User: What is the target, and where does the binder sit?

Reply: It is a DUF4142 domain-containing protein from Chitinophagaceae, possibly just one domain of it. The site is a mostly helical surface that mixes nonpolar side chains with polar and charged ones.

User: Here is the target: MKKMKLLFAAASLALVFSACDKDNDNTNDVGVESSNPNDVNFALQASNSNTMEIILGRLAASMATNTGVRTFGQMMVTEHTPAQAQLQTAANNAHLAVSLDSSAAISARTSLMQLSGRAFDSAYITMQVQGHTQTLQLLQTEVAGGASPSLKGYASAQIPVVTEHLRIADSLRRNL

And the starting 69-residue minibinder: MKTAAEKIEEAIRSFGGNPLNLFLAMLFVALKDPDVKLEDIKKYLKGMPDREREAFEDFFEDFFEERRR

A model of the two together, with the target as the first chain:
Amino acid sequence: MKKMKLLFAAASLALVFSACDKDNDNTNDVGVESSNPNDVNFALQASNSNTMEIILGRLAASMATNTGVRTFGQMMVTEHTPAQAQLQTAANNAHLAVSLDSSAAISARTSLMQLSGRAFDSAYITMQVQGHTQTLQLLQTEVAGGASPSLKGYASAQIPVVTEHLRIADSLRRNL
Amino acid sequence: MKTAAEKIEEAIRSFGGNPLNLFLAMLFVALKDPDVKLEDIKKYLKGMPDREREAFEDFFEDFFEERRR
């Protein structure tokens, strides 16, 4: 009689623990993160930004006539390639599928390829200043308003990187 | 045949309305269509913050100057 009452009490307590939301909704600690509309927009726009910087960076590394602009192009490839991989990992943790869409980057590349010399350098670096300005705002918005710890962590880590890119790009634009 | 304004507005819709995409839309149209002039471009830059507007205007002023040669 006593042992059967203990078993019923333990089973009731075990059912309560088994029925708790720990298995269903503990997204932040067990690899299941929640996401919000800001996380969705961030993952898509950050992926497009990284893709743009990689594609156009390769172009500038080969076509730019200003040595600083060529070096900046190579830095975009070197730093945004691993950034894209890190973003994809963070998006996966948030259960967001981020399709790679290169269409805007390819269109920009097609336009830039029609330029040469100072016109190429100026167009490219003008785009870099504006693009990094926008990406910095995007990163800050995700840190402030995102729900996914993985995507917010990615955004937070990229802020100083993108800030330094912007400083260098702005200096290059002023000195062309 | 579309007007310069219609071509520019179509490009803005295709690229998007943020300032980077505005620059790309303007560059795309300016490269593709000889009838698009500097003044057509500058109409779409007037609402931008001064720093960005000046940078875009400087680029397109030089771009169209070189094309007159």

How do they meet?

Reply: The binder's second and fourth helices lie against the target, mainly between its Ala108 and Gln134. All structures and binding effects here are computed, not measured, and may be mistaken.

User: Starting with binder Phe56→Arg, is predicted binding up, down or flat?

Reply: Sharply down. Phe56, in the fourth helix, rests against target Thr126 and Gln130, and with arginine no reliable pose emerges. A flexible, charged chain is probably a poor substitute for the flat ring. Phe56 stays.

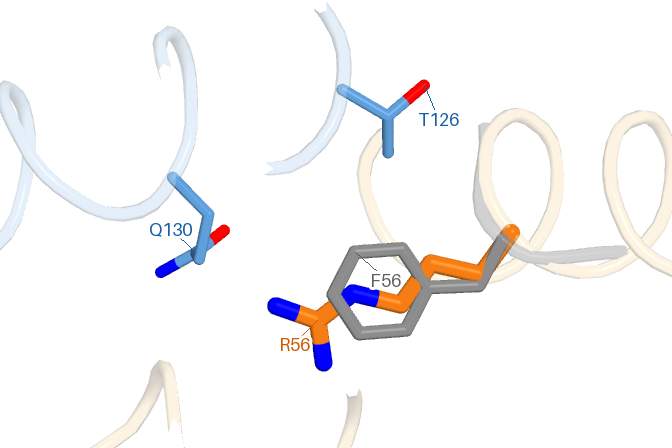
Phe56→Arg laid onto the earlier pose by target Thr126 and Gln130, with the old side chain gray, the new one orange and target residues blue. Each close-up shows one of several predicted models, with close polar atoms joined by dashes; the description keeps to bonds found in a majority of the models.

User: Is the Leu31→Arg variant predicted to be a poorer binder than the running best?

Reply: No, a better one, and it becomes the running best. In the second helix, Leu31 lies against target Ser111 and Gln114, whereas arginine only grazes Gln114 and Leu115. The pose shifts, moving binder Leu20 from target Met127 to Met52. A long polar chain may suit this edge, though the gain could come from the shift.

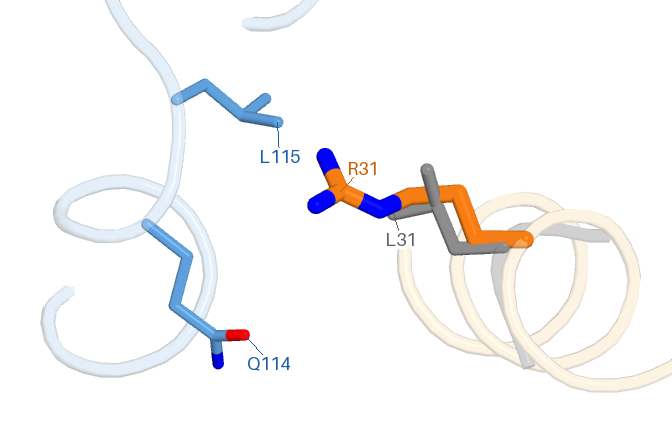
Leu31→Arg by target Gln114 and Leu115, with the old binder laid onto the new pose.

User: Is Leu20→Ile likely to strengthen binding?

Reply: No, it probably weakens it, so leucine stays. Isoleucine keeps this second-helix position's contact with target Met52 and adds Gly131, but binder Phe28 loses target Ser111, Gln114 and Leu115. Branching nearer the backbone may disturb how the helix sits.

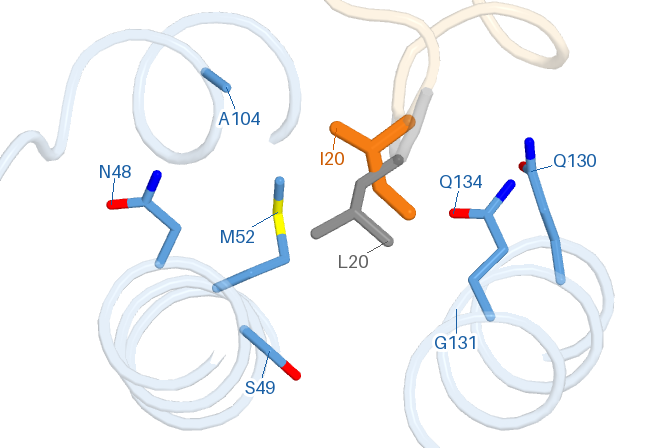
Leu20→Ile among target residues including Met52 and Gly131.

User: Which way does predicted binding go after Glu52→Arg?

Reply: Down, so the mutation is dropped. Binder Glu52, in the fourth helix, touches target Gln130 and Thr133 and hydrogen-bonds to Gln134. Arginine keeps both glutamines but loses Thr133, and binder Phe28 again comes away. New hydrogen bonds from the binder's backbone apparently do not compensate.

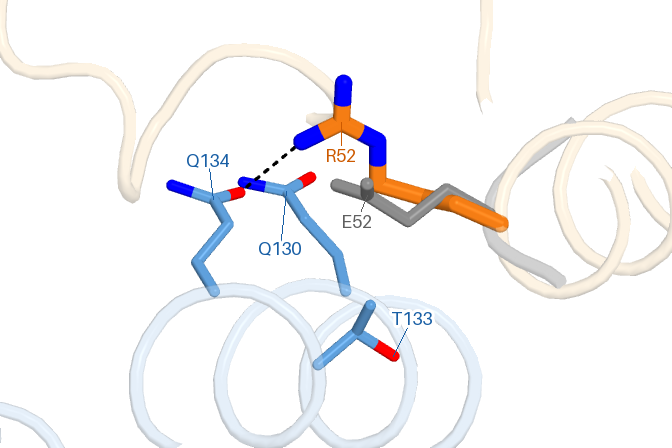
Glu52→Arg near target Gln130, Thr133 and Gln134.

User: Does Arg31→Lys make a poorer binder in the predictions?

Reply: No, an equivalent one, and arginine is kept. Lysine brushes only target Leu115, where arginine also brushes Gln114. Either long, positive side chain seems acceptable at this edge.

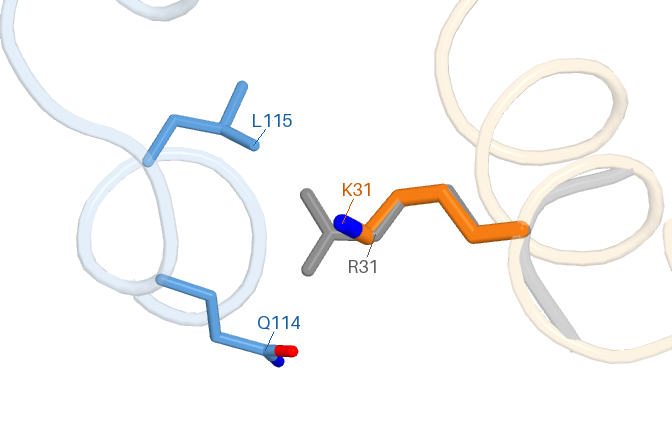
Arg31→Lys beside target Gln114 and Leu115.

User: Is Ala55→Gln expected to strengthen binding?

Reply: No, it is expected to weaken it greatly, and alanine stays. Ala55, in the fourth helix, sits against target Val129 and Arg173, and the glutamine variant has no dependable pose. A polar amide may be costly to bury beside the valine.

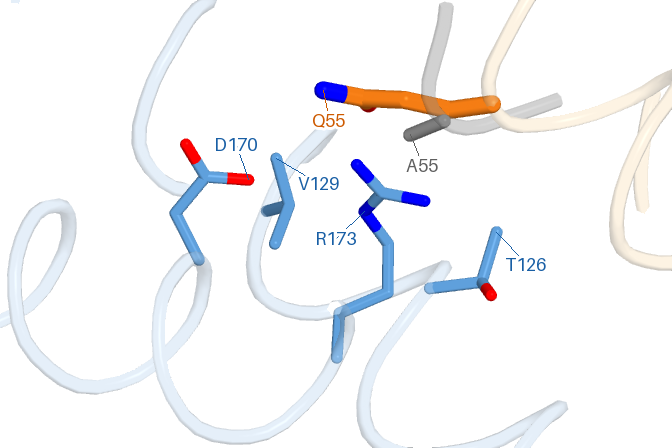
Ala55→Gln near target Thr126, Val129, Asp170 and Arg173.

User: Is modelled binding up, down or flat after Gly17→Met?

Reply: Far down, so glycine stays. Neither residue at this binder loop position makes steady target contact, yet binder Phe28 loses its hold on the target. Glycine permits backbone angles that other residues disfavor, so the loop may need it to position the second helix.

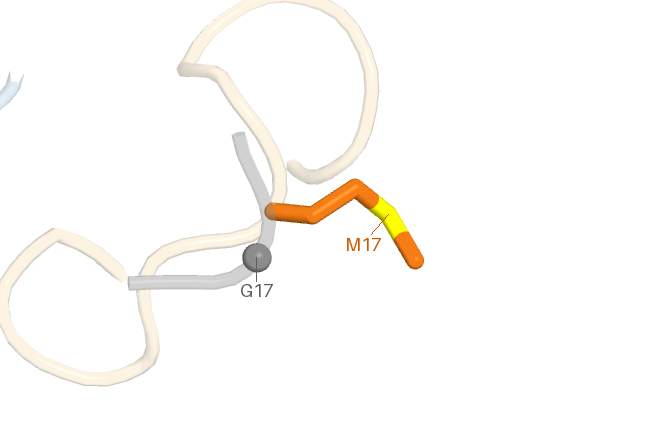
Gly17→Met, with no target residue close enough to draw.

User: Would Ala5→Val give a poorer binder, as modelled?

Reply: No, about the same, and it is not carried forward. This first-helix position has no lasting target contact with either side chain, which probably explains the indifference.

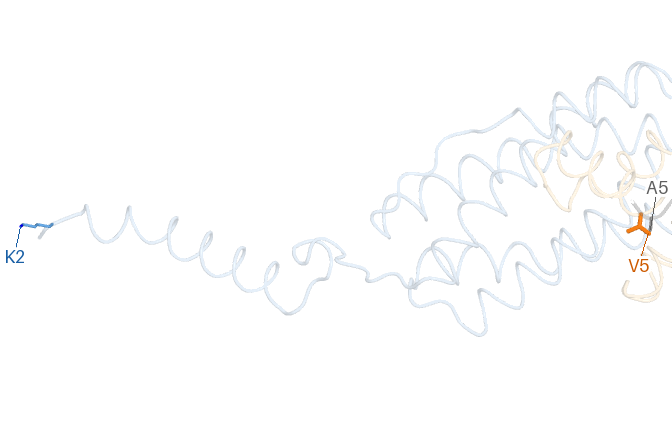
Ala5→Val with target Lys2.

User: Is Asn21→Gln likely to strengthen binding?

Reply: Yes, likely, and it joins Arg31 in the running best. Asn21, in the second helix, hydrogen-bonds to the backbone of target Ala104, while glutamine has no steady contact. Among other changes, binder Leu20 regains target Met127 and binder Glu52 hydrogen-bonds to target Gln130. Giving up the original bond may let the binder settle better.

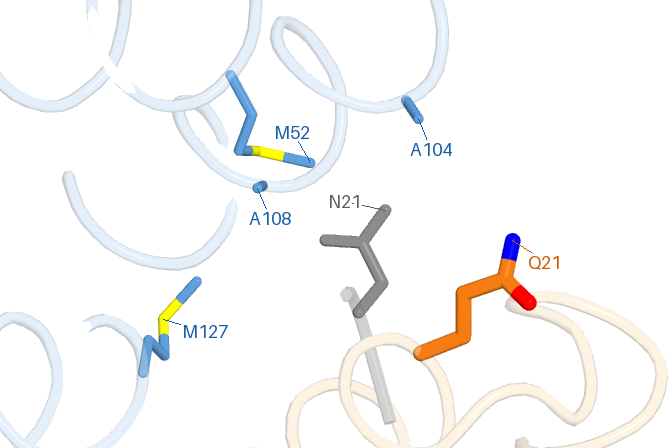
Asn21→Gln near target Met52, Ala104, Ala108 and Met127.

User: Where does predicted binding go with Glu66→Asp?

Reply: Down, so glutamate stays. Late in the fourth helix, Glu66 just reaches target Arg118, and the shorter aspartate makes no steady contact. The charge is unchanged, so reach may matter, as may aspartate's weaker preference for helices.

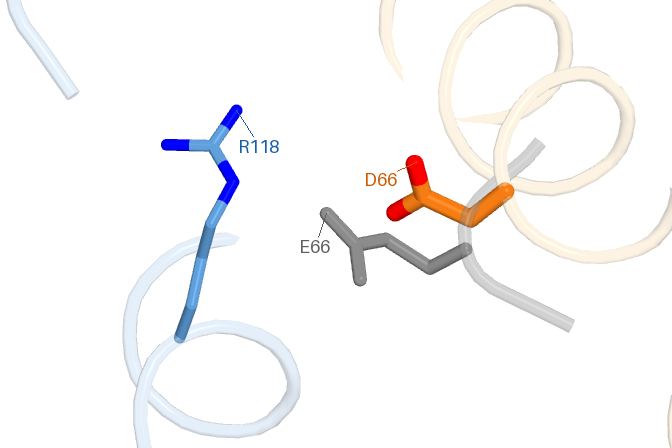
Glu66→Asp near target Arg118.

User: Is the Arg51→Gln variant a poorer binder in the model?

Reply: Yes, much poorer, and it is set aside. Arg51, in the fourth helix, lies against target Thr133 and Leu166, while glutamine touches Val129 and Leu166. Binder Glu54 even gains a salt bridge to target Arg174, so the contacts hardly explain the drop. Losing a positive charge near target Asp170 may contribute.

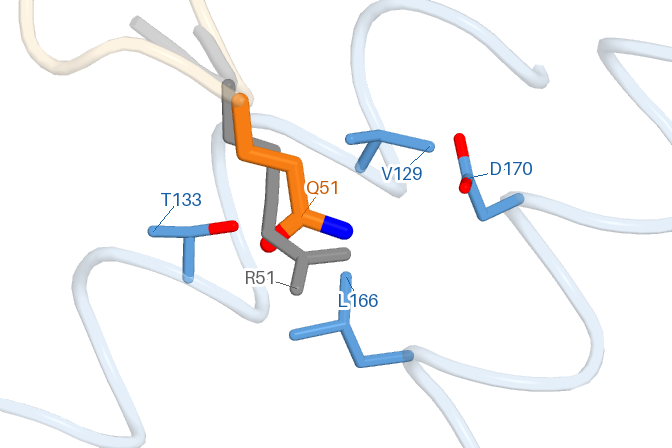
Arg51→Gln among target Val129, Thr133, Leu166 and Asp170.

User: Should we expect Phe59→Leu to strengthen binding?

Reply: No, it probably weakens it severely. Phe59, in the fourth helix, covers target Ser122, Ala123 and Thr126, and with leucine the pose becomes uncertain. These small residues may need a broad ring lying over them. Phe59 stays.

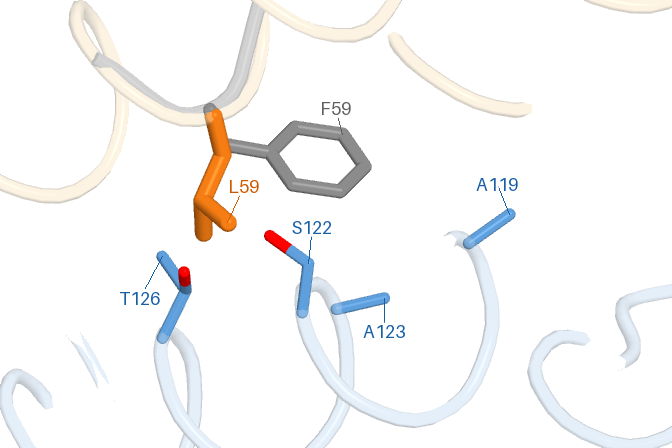
Phe59→Leu laid onto the earlier pose by target Ala119, Ser122, Ala123 and Thr126.

User: And after Phe23→Leu, is computed binding up, down or flat?

Reply: Flat, so phenylalanine remains. Both side chains reach from the second helix to target Ala123, Thr126 and Met127, with some contacts traded elsewhere. Nonpolar bulk seems sufficient here, without a ring.

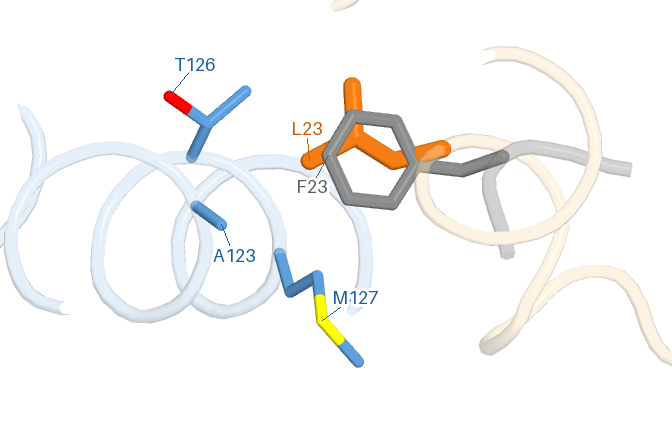
Phe23→Leu against target Ala123, Thr126 and Met127.

User: Is Leu20→Lys predicted to bind more poorly than the running best?

Reply: Yes, far more poorly, and it is discarded. Lysine trades leucine's contact with target Met127 for a hydrogen bond to Ser49, and binder Glu52 loses its bond to target Gln130. Together with the isoleucine result, this suggests that both leucine's shape and its nonpolar character matter.

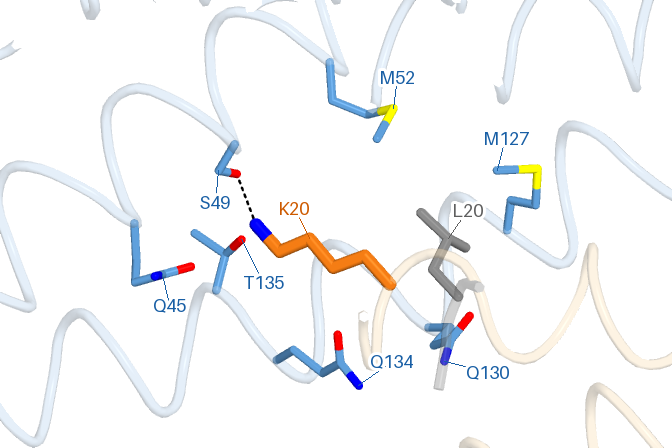
Leu20→Lys among target residues including Ser49, Met52 and Met127.

User: Is Phe59→Trp likely to strengthen binding?

Reply: No, a large loss is predicted, so Phe59 stays. No trustworthy pose replaces the one with phenylalanine over target Ser122, Ala123 and Thr126. Since smaller leucine also fares badly, this spot appears selective for size and shape.

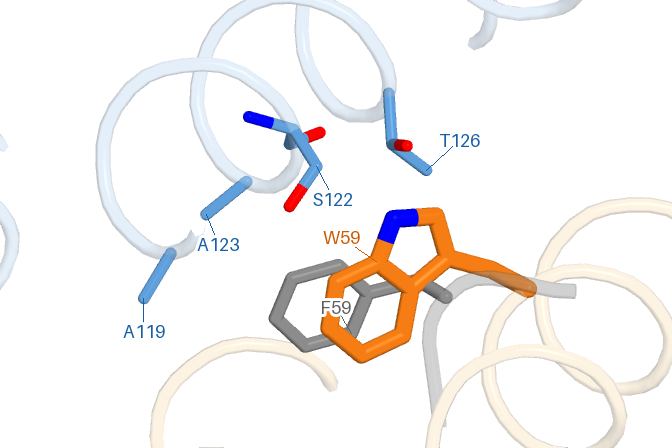
Phe59→Trp near target Ala119, Ser122, Ala123 and Thr126.

User: Does predicted binding go up, down or stay flat with Ala55→Leu?

Reply: Up, and it enters the running best. Alanine at this stage touches only target Arg173, while leucine also reaches Thr126, Val129 and Gln130. Binder Leu27 gains target Leu115 and binder Glu66 settles against target Arg118, though contacts with target Thr133 are lost. Given the glutamine result, there seems to be room here for a larger side chain if it is nonpolar.

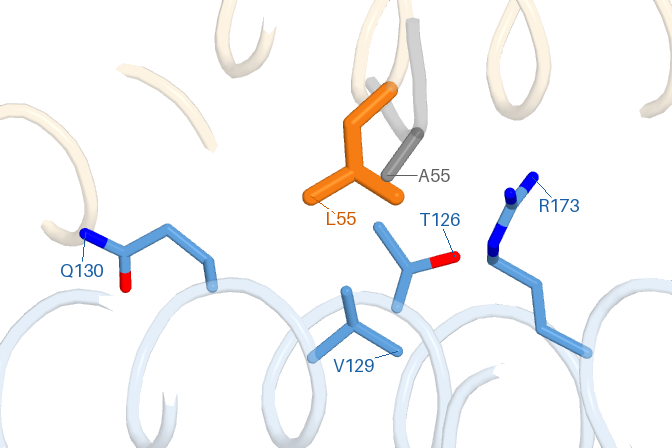
Ala55→Leu against target Thr126, Val129, Gln130 and Arg173.

User: Which design is best overall?

Reply: The one carrying Asn21→Gln, Leu31→Arg and Ala55→Leu, which has a confidently modelled interface and is predicted to bind far better than the start: MKTAAEKIEEAIRSFGGNPLQLFLAMLFVARKDPDVKLEDIKKYLKGMPDRERELFEDFFEDFFEERRR

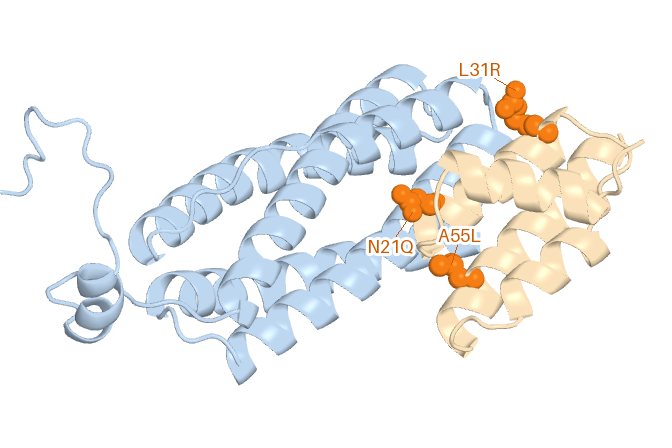
The final complex, with the target pale blue, the binder pale orange and the side chains that differ from the start as orange spheres.

User: What does this target want from a binder?

Reply: The predictions favor a nonpolar core over the target stretch from Ser122 to Gln130. That means phenylalanine at binder positions 56 and 59, leucine at 20 and 55, and either at 23. Binder Leu24 and Leu27 extend the core to target Ala108 and Leu115, though neither is varied.

Around it, they favor polar and charged side chains: arginine or lysine at binder position 31, glutamine at 21, arginine at 51, and glutamate at 52 and 66. In the final model, binder Asp62 and Glu66 form salt bridges with target Arg118, and binder Asp58 with target Arg173.

They disfavor charged or polar substitutions at binder positions 20, 55 and 56, isoleucine at 20, a smaller or larger residue at 59, and shortening Glu66. They also favor keeping binder Gly17, even though it makes no steady contact with the target.